A phenylalanine, set among leucines and valines on a helix near the end of the chain, is the most distinctive residue of this site. The target is a DUF2513 domain-containing protein from Holdemanella, possibly just one domain of it, and the design is a 63-residue minibinder with two helices.

Target sequence: MKLNQDLVRLLLSAVEASPEPVNLASLDFEGFTRLEIDSHCEELFDRGFIKGEVNKYIGSTDYIAFCLTPEGSAFLESLTTKKLRFLKKLINPILHFVRDVLVQHFANKF

Starting binder: MTKEEAIKYMHMALKIYNEEMEDNRRAYAATKSEYQRAYYARQYNKFESERDFLLGLLRFVLS

This is the structural model for those sequences.
């Protein structure tokens, strides 16, 4: 299935940030339906990103996450690092440009 | 870099900041753990401060 990268980051981050086991079935994120969240939980467990238990009951399923596997941590890091690395690549030239504008502005006044 | 390129980079960076803020807001709303809520709130506030600074730069460049 196709994974929504934002939802994957939210789910994996919730597991990583928690010092205690978290039931992913209890998480609701605005902008995502229960079906989307549950199907992503299934896939993340199936891919081996989460160490935990999938407990299936009549009418419901619990996704008990103890922690991320090394593969899950690496995947989360890759999504986060790529985005933040790109952000830094945007910010540094912006700051340099603004500094040059400020220098020229004061030079023009004198 | 040209003024137009700088403005484009600023909008791209603002989009990323808004996405990070929204992700942390969603995580905050989704958890009942006070420890996790405090973490997501700190992350949200950090990105918000950085975004607001960038908005100030954008206003300066457009003025």
């Amino acid at each position: 299935m196709k994974l929504n990268q934002d939802l994957v980051r939210l789910l994996l981050s919730a597991v990583e940030a928690s010092p205690e086991p978290v039931n992913l079935a209890s998480l609701d994120f605005e902008g995502f339906t229960r079906l989307e969240i549950d199907s992503h939980c299934e896939e993340l467990f199936d891919r081996g990103f989460i160490k935990g238990e999938v407990n299936k009951y009549i009418g419901s399923t619990d996704y008990i996450a103890f922690c991320l596997t090394p593969e899950g941590s690496a995947f989360l890091e890759s999504l986060t690092t790529k985005k933040l690395r790109f952000l830094k690549k945007l910010i540094n030239p912006i700051l340099h440009f603004v500094r040059d504008v400020l220098v020229q502005h004061f030079a023009n006044k004198f | 870099m040209t003024k137009e390129e700088a403005i484009k980079y600023m909008h791209m960076a603002l989009k990323i900041y808004n996405e990070e803020m929204e992700d942390n807001r969603r995580a905050y709303a989704a958890t009942k753990s006070e420890y996790q809520r405090a973490y997501y709130a700190r992350q949200y506030n950090k990105f918000e401060s950085e975004r607001d600074f960038l908005l100030g730069l954008l206003r300066f460049v457009l003025s």

All structures and binding outcomes here are computed predictions, not laboratory measurements. Each candidate edits the binder and is compared with the best design so far, which changes only when edits are kept.

## Candidate 1

What does A6L, early in helix 1, do?

Result: It is predicted to bind worse. The binder's Ala6 rests against target Phe97, and with leucine the model cannot place the binder reliably. The space may be too tight for a larger side chain.

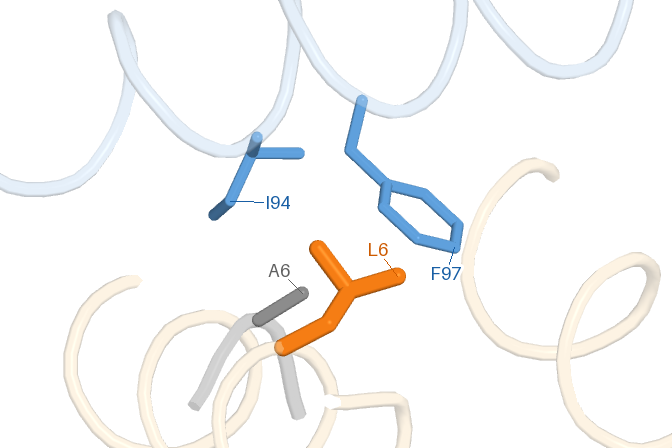
The A6L edit beside target Ile94 and Phe97, with the old side chain gray, the new one orange and target residues blue. The close-ups each come from a single predicted structure, whose polar contacts are dashed; the text counts only contacts that most of the models share.

## Candidate 2

What follows from E20M and A30S in helix 1?

Result: Predicted binding is about the same. The binder's Met20 gives up salt bridges to target Arg9 and Lys83 but lies against Lys83 and Leu84, so nonpolar contact may offset the loss. Serine at 30 touches target Phe29, as alanine does.

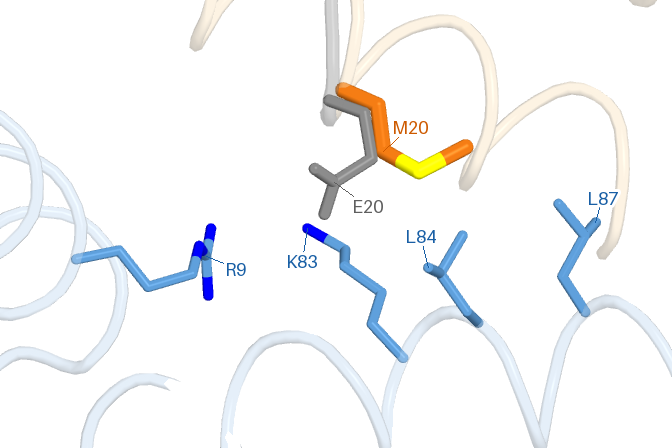
E20M with target Arg9, Lys83, Leu84 and Leu87.

## Candidate 3

How do the neighboring edits E19H and E20D fare?

Result: They are expected to reduce affinity greatly. Both original glutamates pair with target Lys83, and the binder's Glu20 also reaches target Arg9. Histidine removes a negative charge and aspartate shortens another's reach, but no dependable complex emerges to show which matters.

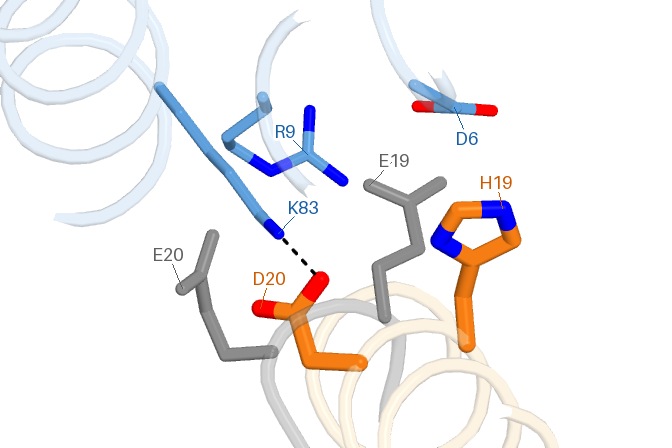
E19H and E20D with target Asp6, Arg9 and Lys83.

## Candidate 4

What happens with E19Q and, late in helix 2, F60R?

Result: The design is predicted to bind more weakly. The binder's Gln19 only grazes target Lys83, its former salt-bridge partner. Arginine at 60 abandons target Val98, Val101 and Leu102, a nonpolar patch ill suited to a charge. Either loss could contribute.

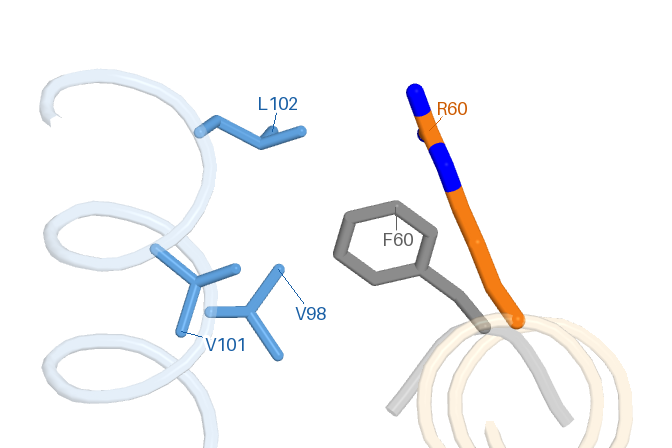
F60R with target Val98, Val101 and Leu102.

## Candidate 5

Does A27V, in helix 1, make a difference?

Result: Expected affinity is essentially unchanged. Alanine only brushes target Leu10, whereas valine settles against Leu10 and Ser13, with no evident benefit from the added contact.

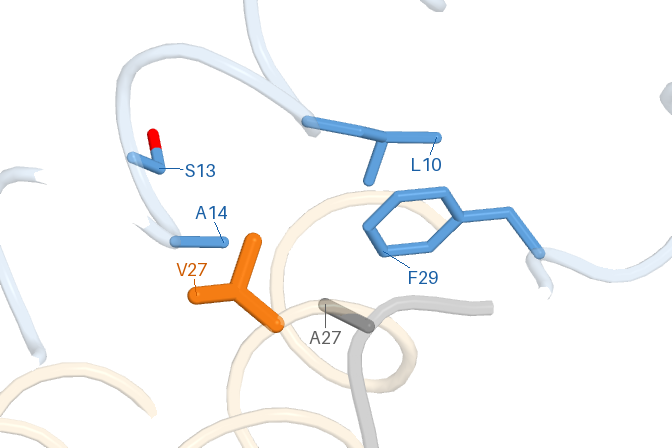
A27V with target Leu10, Ser13, Ala14 and Phe29.

## Candidate 6

What comes of pairing E19K with Y40F in helix 2?

Result: The pair is predicted to bind better, and both edits are kept. Reversing the charge at binder position 19 moves its salt bridge from target Lys83 to Asp6. Without tyrosine's hydroxyl, the ring at 40 goes from skimming to resting on target Ser13 and Ala14. Either may outweigh the contacts lost elsewhere, with target Phe86 and Leu10.

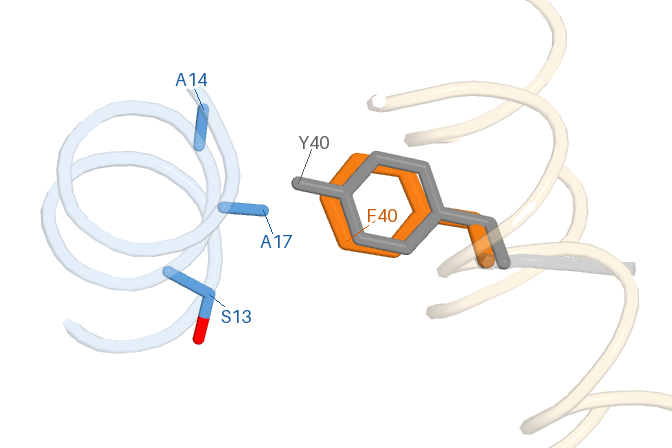
Y40F with target Ser13, Ala14 and Ala17.

## Candidate 7

How does the design respond to E22Q and A30H in helix 1?

Result: It is predicted to bind far worse. Glutamine removes a like-charge encounter with target Glu30, but histidine touches target Asp28 instead of Phe29. The binder's Arg25 also loses its salt bridge to Glu30, and binder Gln36 and Phe40 lose some packing, suggesting a wider shift.

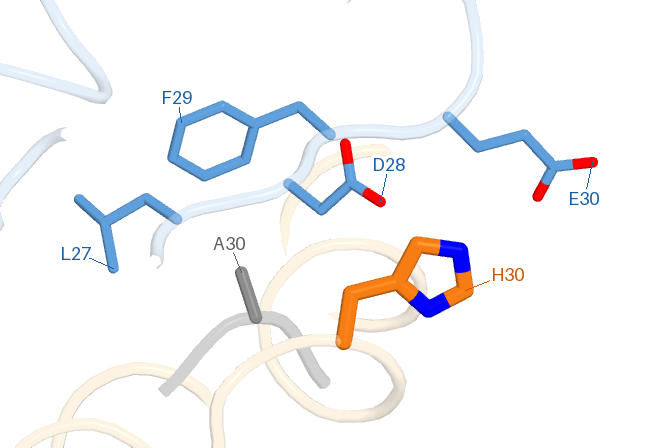
A30H with target Leu27, Asp28, Phe29 and Glu30.

## Candidate 8

What is the effect of F40V?

Result: Affinity is expected to fall sharply. The binder's Phe40 covers target Ser13 and Ala14, and valine leaves the binding arrangement uncertain. Its short, branched side chain probably cannot fill the space over these small residues.

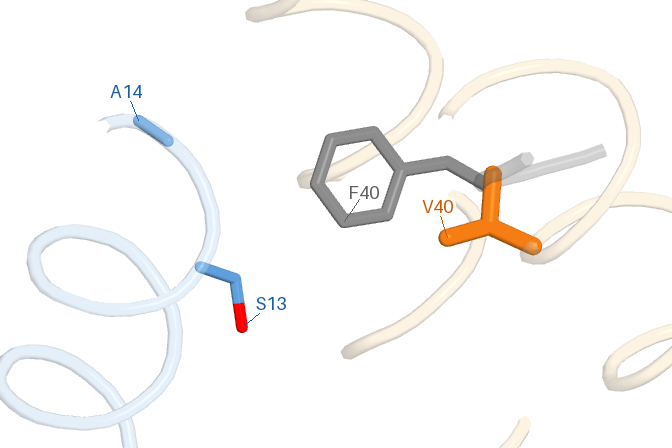
F40V with target Ser13 and Ala14.

## Candidate 9

What do R26N and Y35I, one on each helix, do together?

Result: They are predicted to weaken binding. The binder's Asn26 keeps the hydrogen bond to the backbone of target Glu30 and adds contact with Phe29, but lacks a positive charge beside this acidic loop. Isoleucine at 35 holds target Pro19 while losing Ala17. Neither edit is isolated.

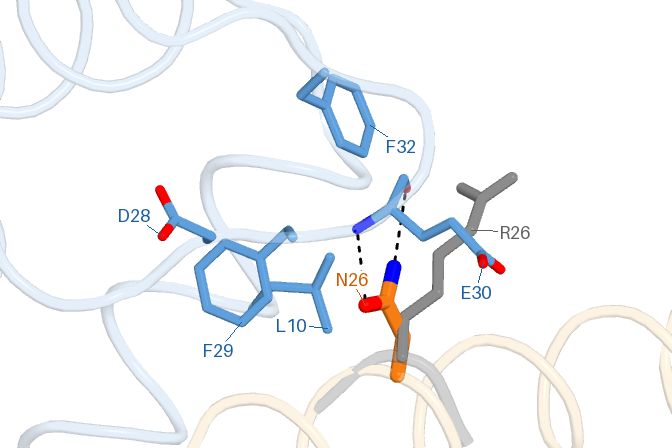
R26N with target Leu10, Asp28, Phe29, Glu30 and Phe32.

## Candidate 10

How does F47W, midway along helix 2, fare?

Result: It is predicted to bind more tightly and is kept. In the best design so far, the binder's Phe47 has no lasting contact with the target. Tryptophan reaches target Leu87, its larger ring plausibly closing a nonpolar gap.

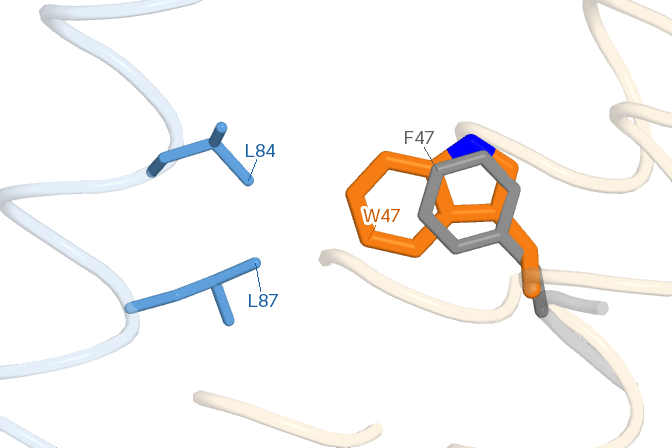
F47W with target Leu84 and Leu87.

## Candidate 11

What does Y17I change in helix 1?

Result: Predicted affinity holds about level. Isoleucine keeps target Leu87 but loses Ile91. Meanwhile the binder's Trp47 gains target Leu84 and its Leu54 loses target Ile94, so the nonpolar packing seems to rearrange at little cost.

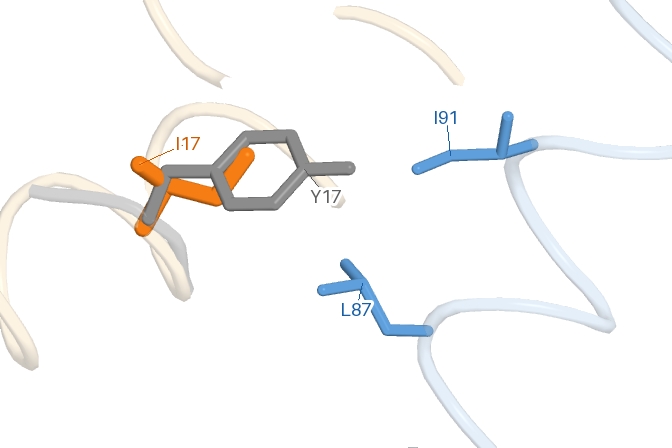
Y17I with target Leu87 and Ile91.

## Candidate 12

What follows from K3I and F60L, at opposite ends of the binder?

Result: The design is predicted to bind much more weakly. The binder's Lys3 lies on target Phe97, and its Phe60 spans target Val98, Val101 and Leu102. Both replacements are nonpolar but shorter and may fit poorly, though no trustworthy complex is available to confirm that.

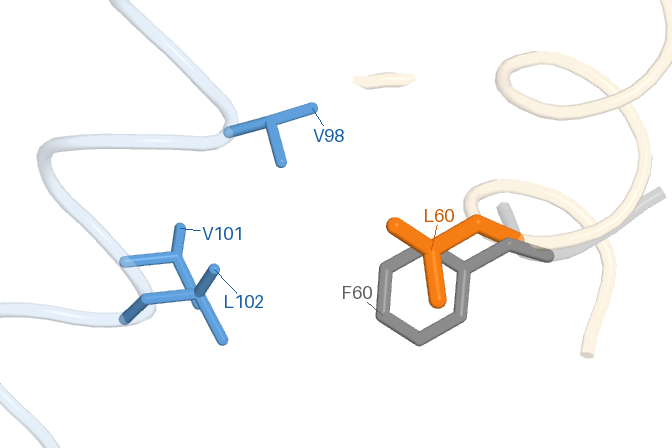
F60L with target Val98, Val101 and Leu102.

## Candidate 13

What happens when R25Q accompanies Q36N?

Result: A large drop in affinity is expected. Neutral glutamine at binder position 25 loses the salt bridge to target Glu30. Asparagine at 36 retains its hydrogen bond to the backbone of target Ala14 and adds another to that of Ser18. The lost bridge is the likelier cause, though untested alone.

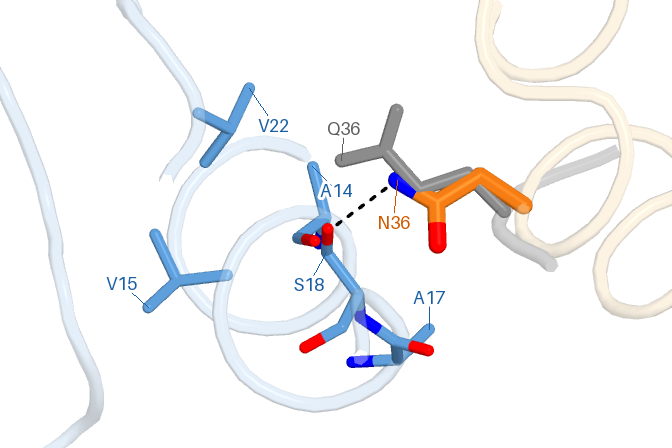
Q36N with target Ala14, Val15, Ala17, Ser18 and Val22.

## Candidate 14

How do Y17H and, in helix 2, L54N fare?

Result: They are predicted to bind far worse. The binder's Tyr17 and Leu54 together cover target Leu87, Ile91 and Ile94. With the replacements, the model finds no convincing placement, perhaps because burying polar groups against this oily surface is costly.

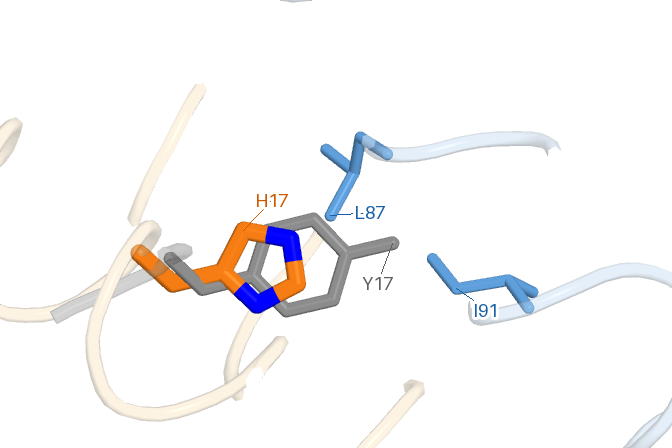
Y17H with target Leu87 and Ile91.

## Candidate 15

What do D23E and F40W do?

Result: They are expected to reduce affinity. The binder's Glu23 still bridges to target Arg9 and sits near the like-charged Asp6, while tryptophan at 40 still covers target Ser13 and Ala14. These unchanged contacts do not explain the decline.

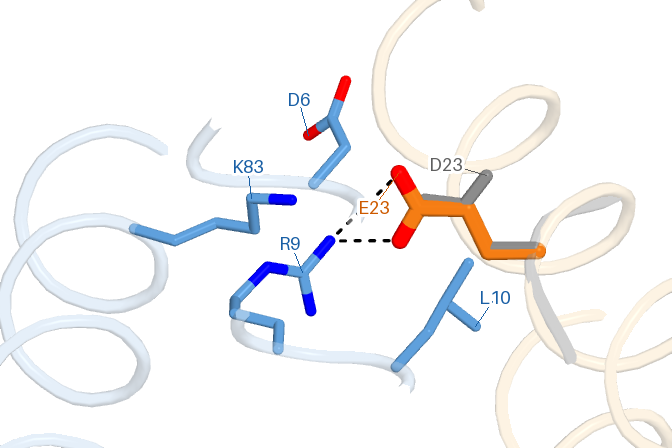
D23E with target Asp6, Arg9, Leu10 and Lys83.

## Candidate 16

What comes of M1L, at the binder's tip, with R26H?

Result: Binding is predicted to be much weaker. Leucine keeps target Pro93 but loses Phe97, while histidine still hydrogen-bonds to target Glu30. The salt bridges from binder Lys19 to target Asp6 and binder Arg25 to target Glu30 also vanish, so the damage may extend beyond the edited positions.

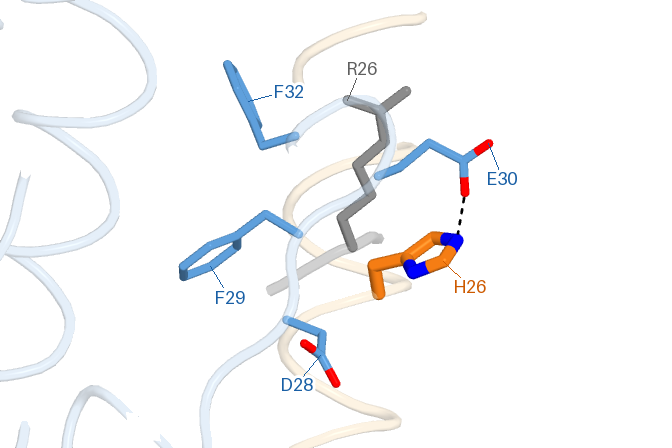
R26H with target Asp28, Phe29, Glu30 and Phe32.

## Candidate 17

What is the effect of Q36G and L55Q in helix 2?

Result: The design is predicted to bind about as well. Glycine gives up the hydrogen bond to target Ala14 and most packing on Ala17 and Ser18, suggesting that these are dispensable. Neither residue at binder position 55 engages the target consistently.

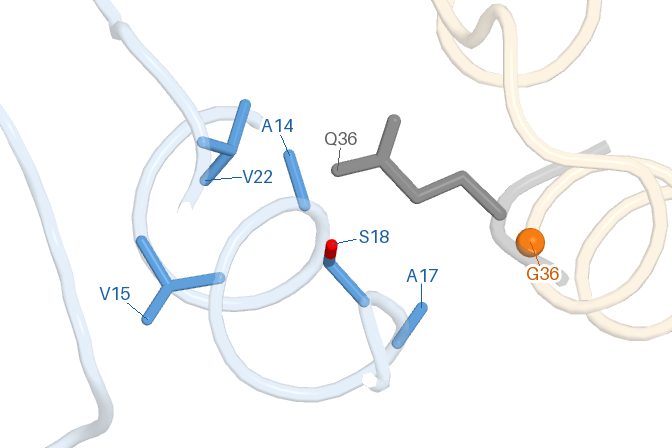
Q36G with target Ala14, Val15, Ala17, Ser18 and Val22.

## Candidate 18

How does R26Y fare alongside A27V?

Result: The pair is expected to enhance affinity, and both edits are kept. Tyrosine trades arginine's backbone hydrogen bond for broad packing on target Asp28, Phe29 and Glu30. Valine takes up contact with Phe29 as the binder's Ala30 loses it. A27V alone made little predicted difference, which points toward tyrosine, but that comparison used the starting design.

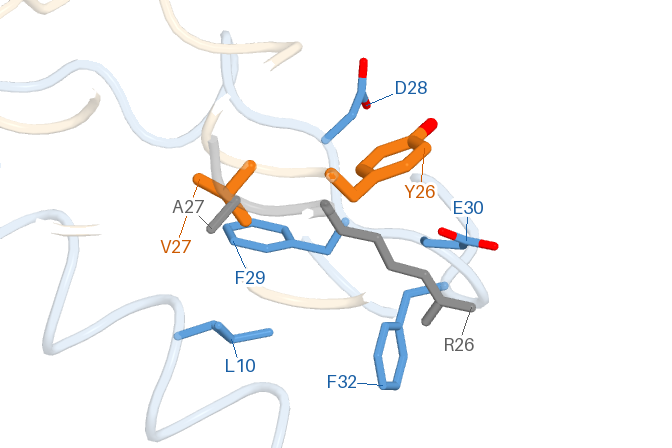
R26Y and A27V with target Leu10, Asp28, Phe29, Glu30 and Phe32.

## Candidate 19

What happens with Y17F and D23L in helix 1?

Result: The design is predicted to bind worse. Phenylalanine preserves contact with target Leu87 and Ile91. Leucine removes a repulsion with target Asp6 and packs against Asp6, Leu10 and Phe32, but the binder's Lys19 loses its salt bridge to Asp6. That loss may outweigh the added packing.

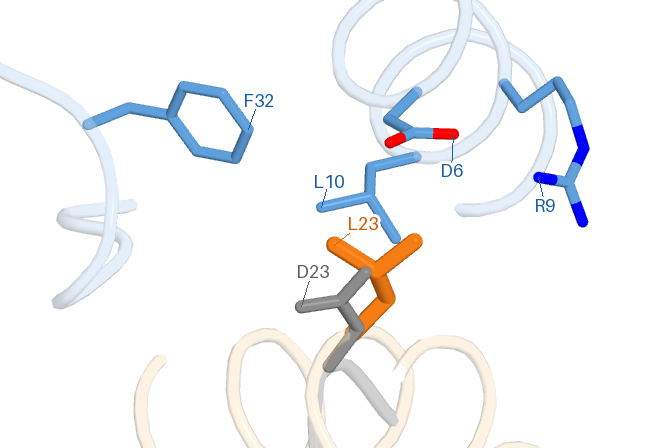
D23L with target Asp6, Arg9, Leu10 and Phe32.

## What this target wants

The overall best is candidate 18, carrying E19K, R26Y, A27V, Y40F and F47W. It is predicted to bind far better than the starting design, with a confidently modelled interface.

Final binder: MTKEEAIKYMHMALKIYNKEMEDNRYVYAATKSEYQRAYFARQYNKWESERDFLLGLLRFVLS

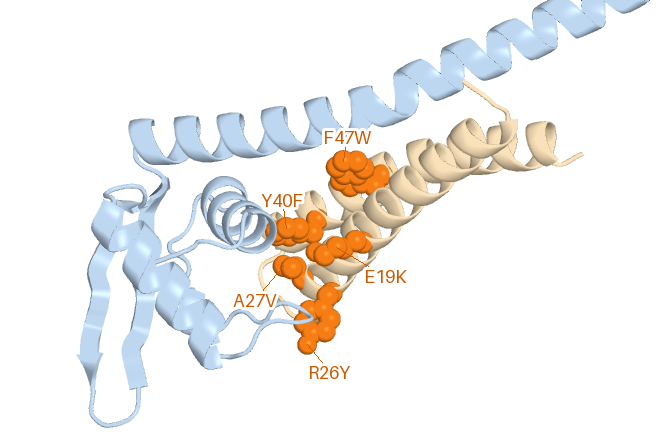
The final complex, with the target pale blue, the binder pale orange and side chains that differ from the start as orange spheres.

The predictions favor close nonpolar packing along the target's helical surface from Phe86 to Leu102. On the binder, that means small Ala6 against target Phe97, tyrosine or isoleucine at 17 and tryptophan at 47 against target Leu87, Leu54 on target Ile91 and Ile94, and Phe60 over target Val98, Val101 and Leu102.

Elsewhere they favor aromatic rings, with binder Phe40 over target Ser13 and Ala14, and binder Tyr26, beside Val27, along the loop from target Asp28 to Glu30. Binder Lys19 pairs with target Asp6, and binder Glu20 with target Arg9 and Lys83, although methionine at 20 appears tolerated. Only the predicted gain from Trp47 is isolated to one edit.

The predictions argue against leucine at binder position 6 and valine at 40. Less certainly, since these edits come in pairs, they also discourage polar residues facing the target's nonpolar stripe, replacing binder Phe60 or Arg25, and adding packing at the expense of the salt bridge to target Asp6.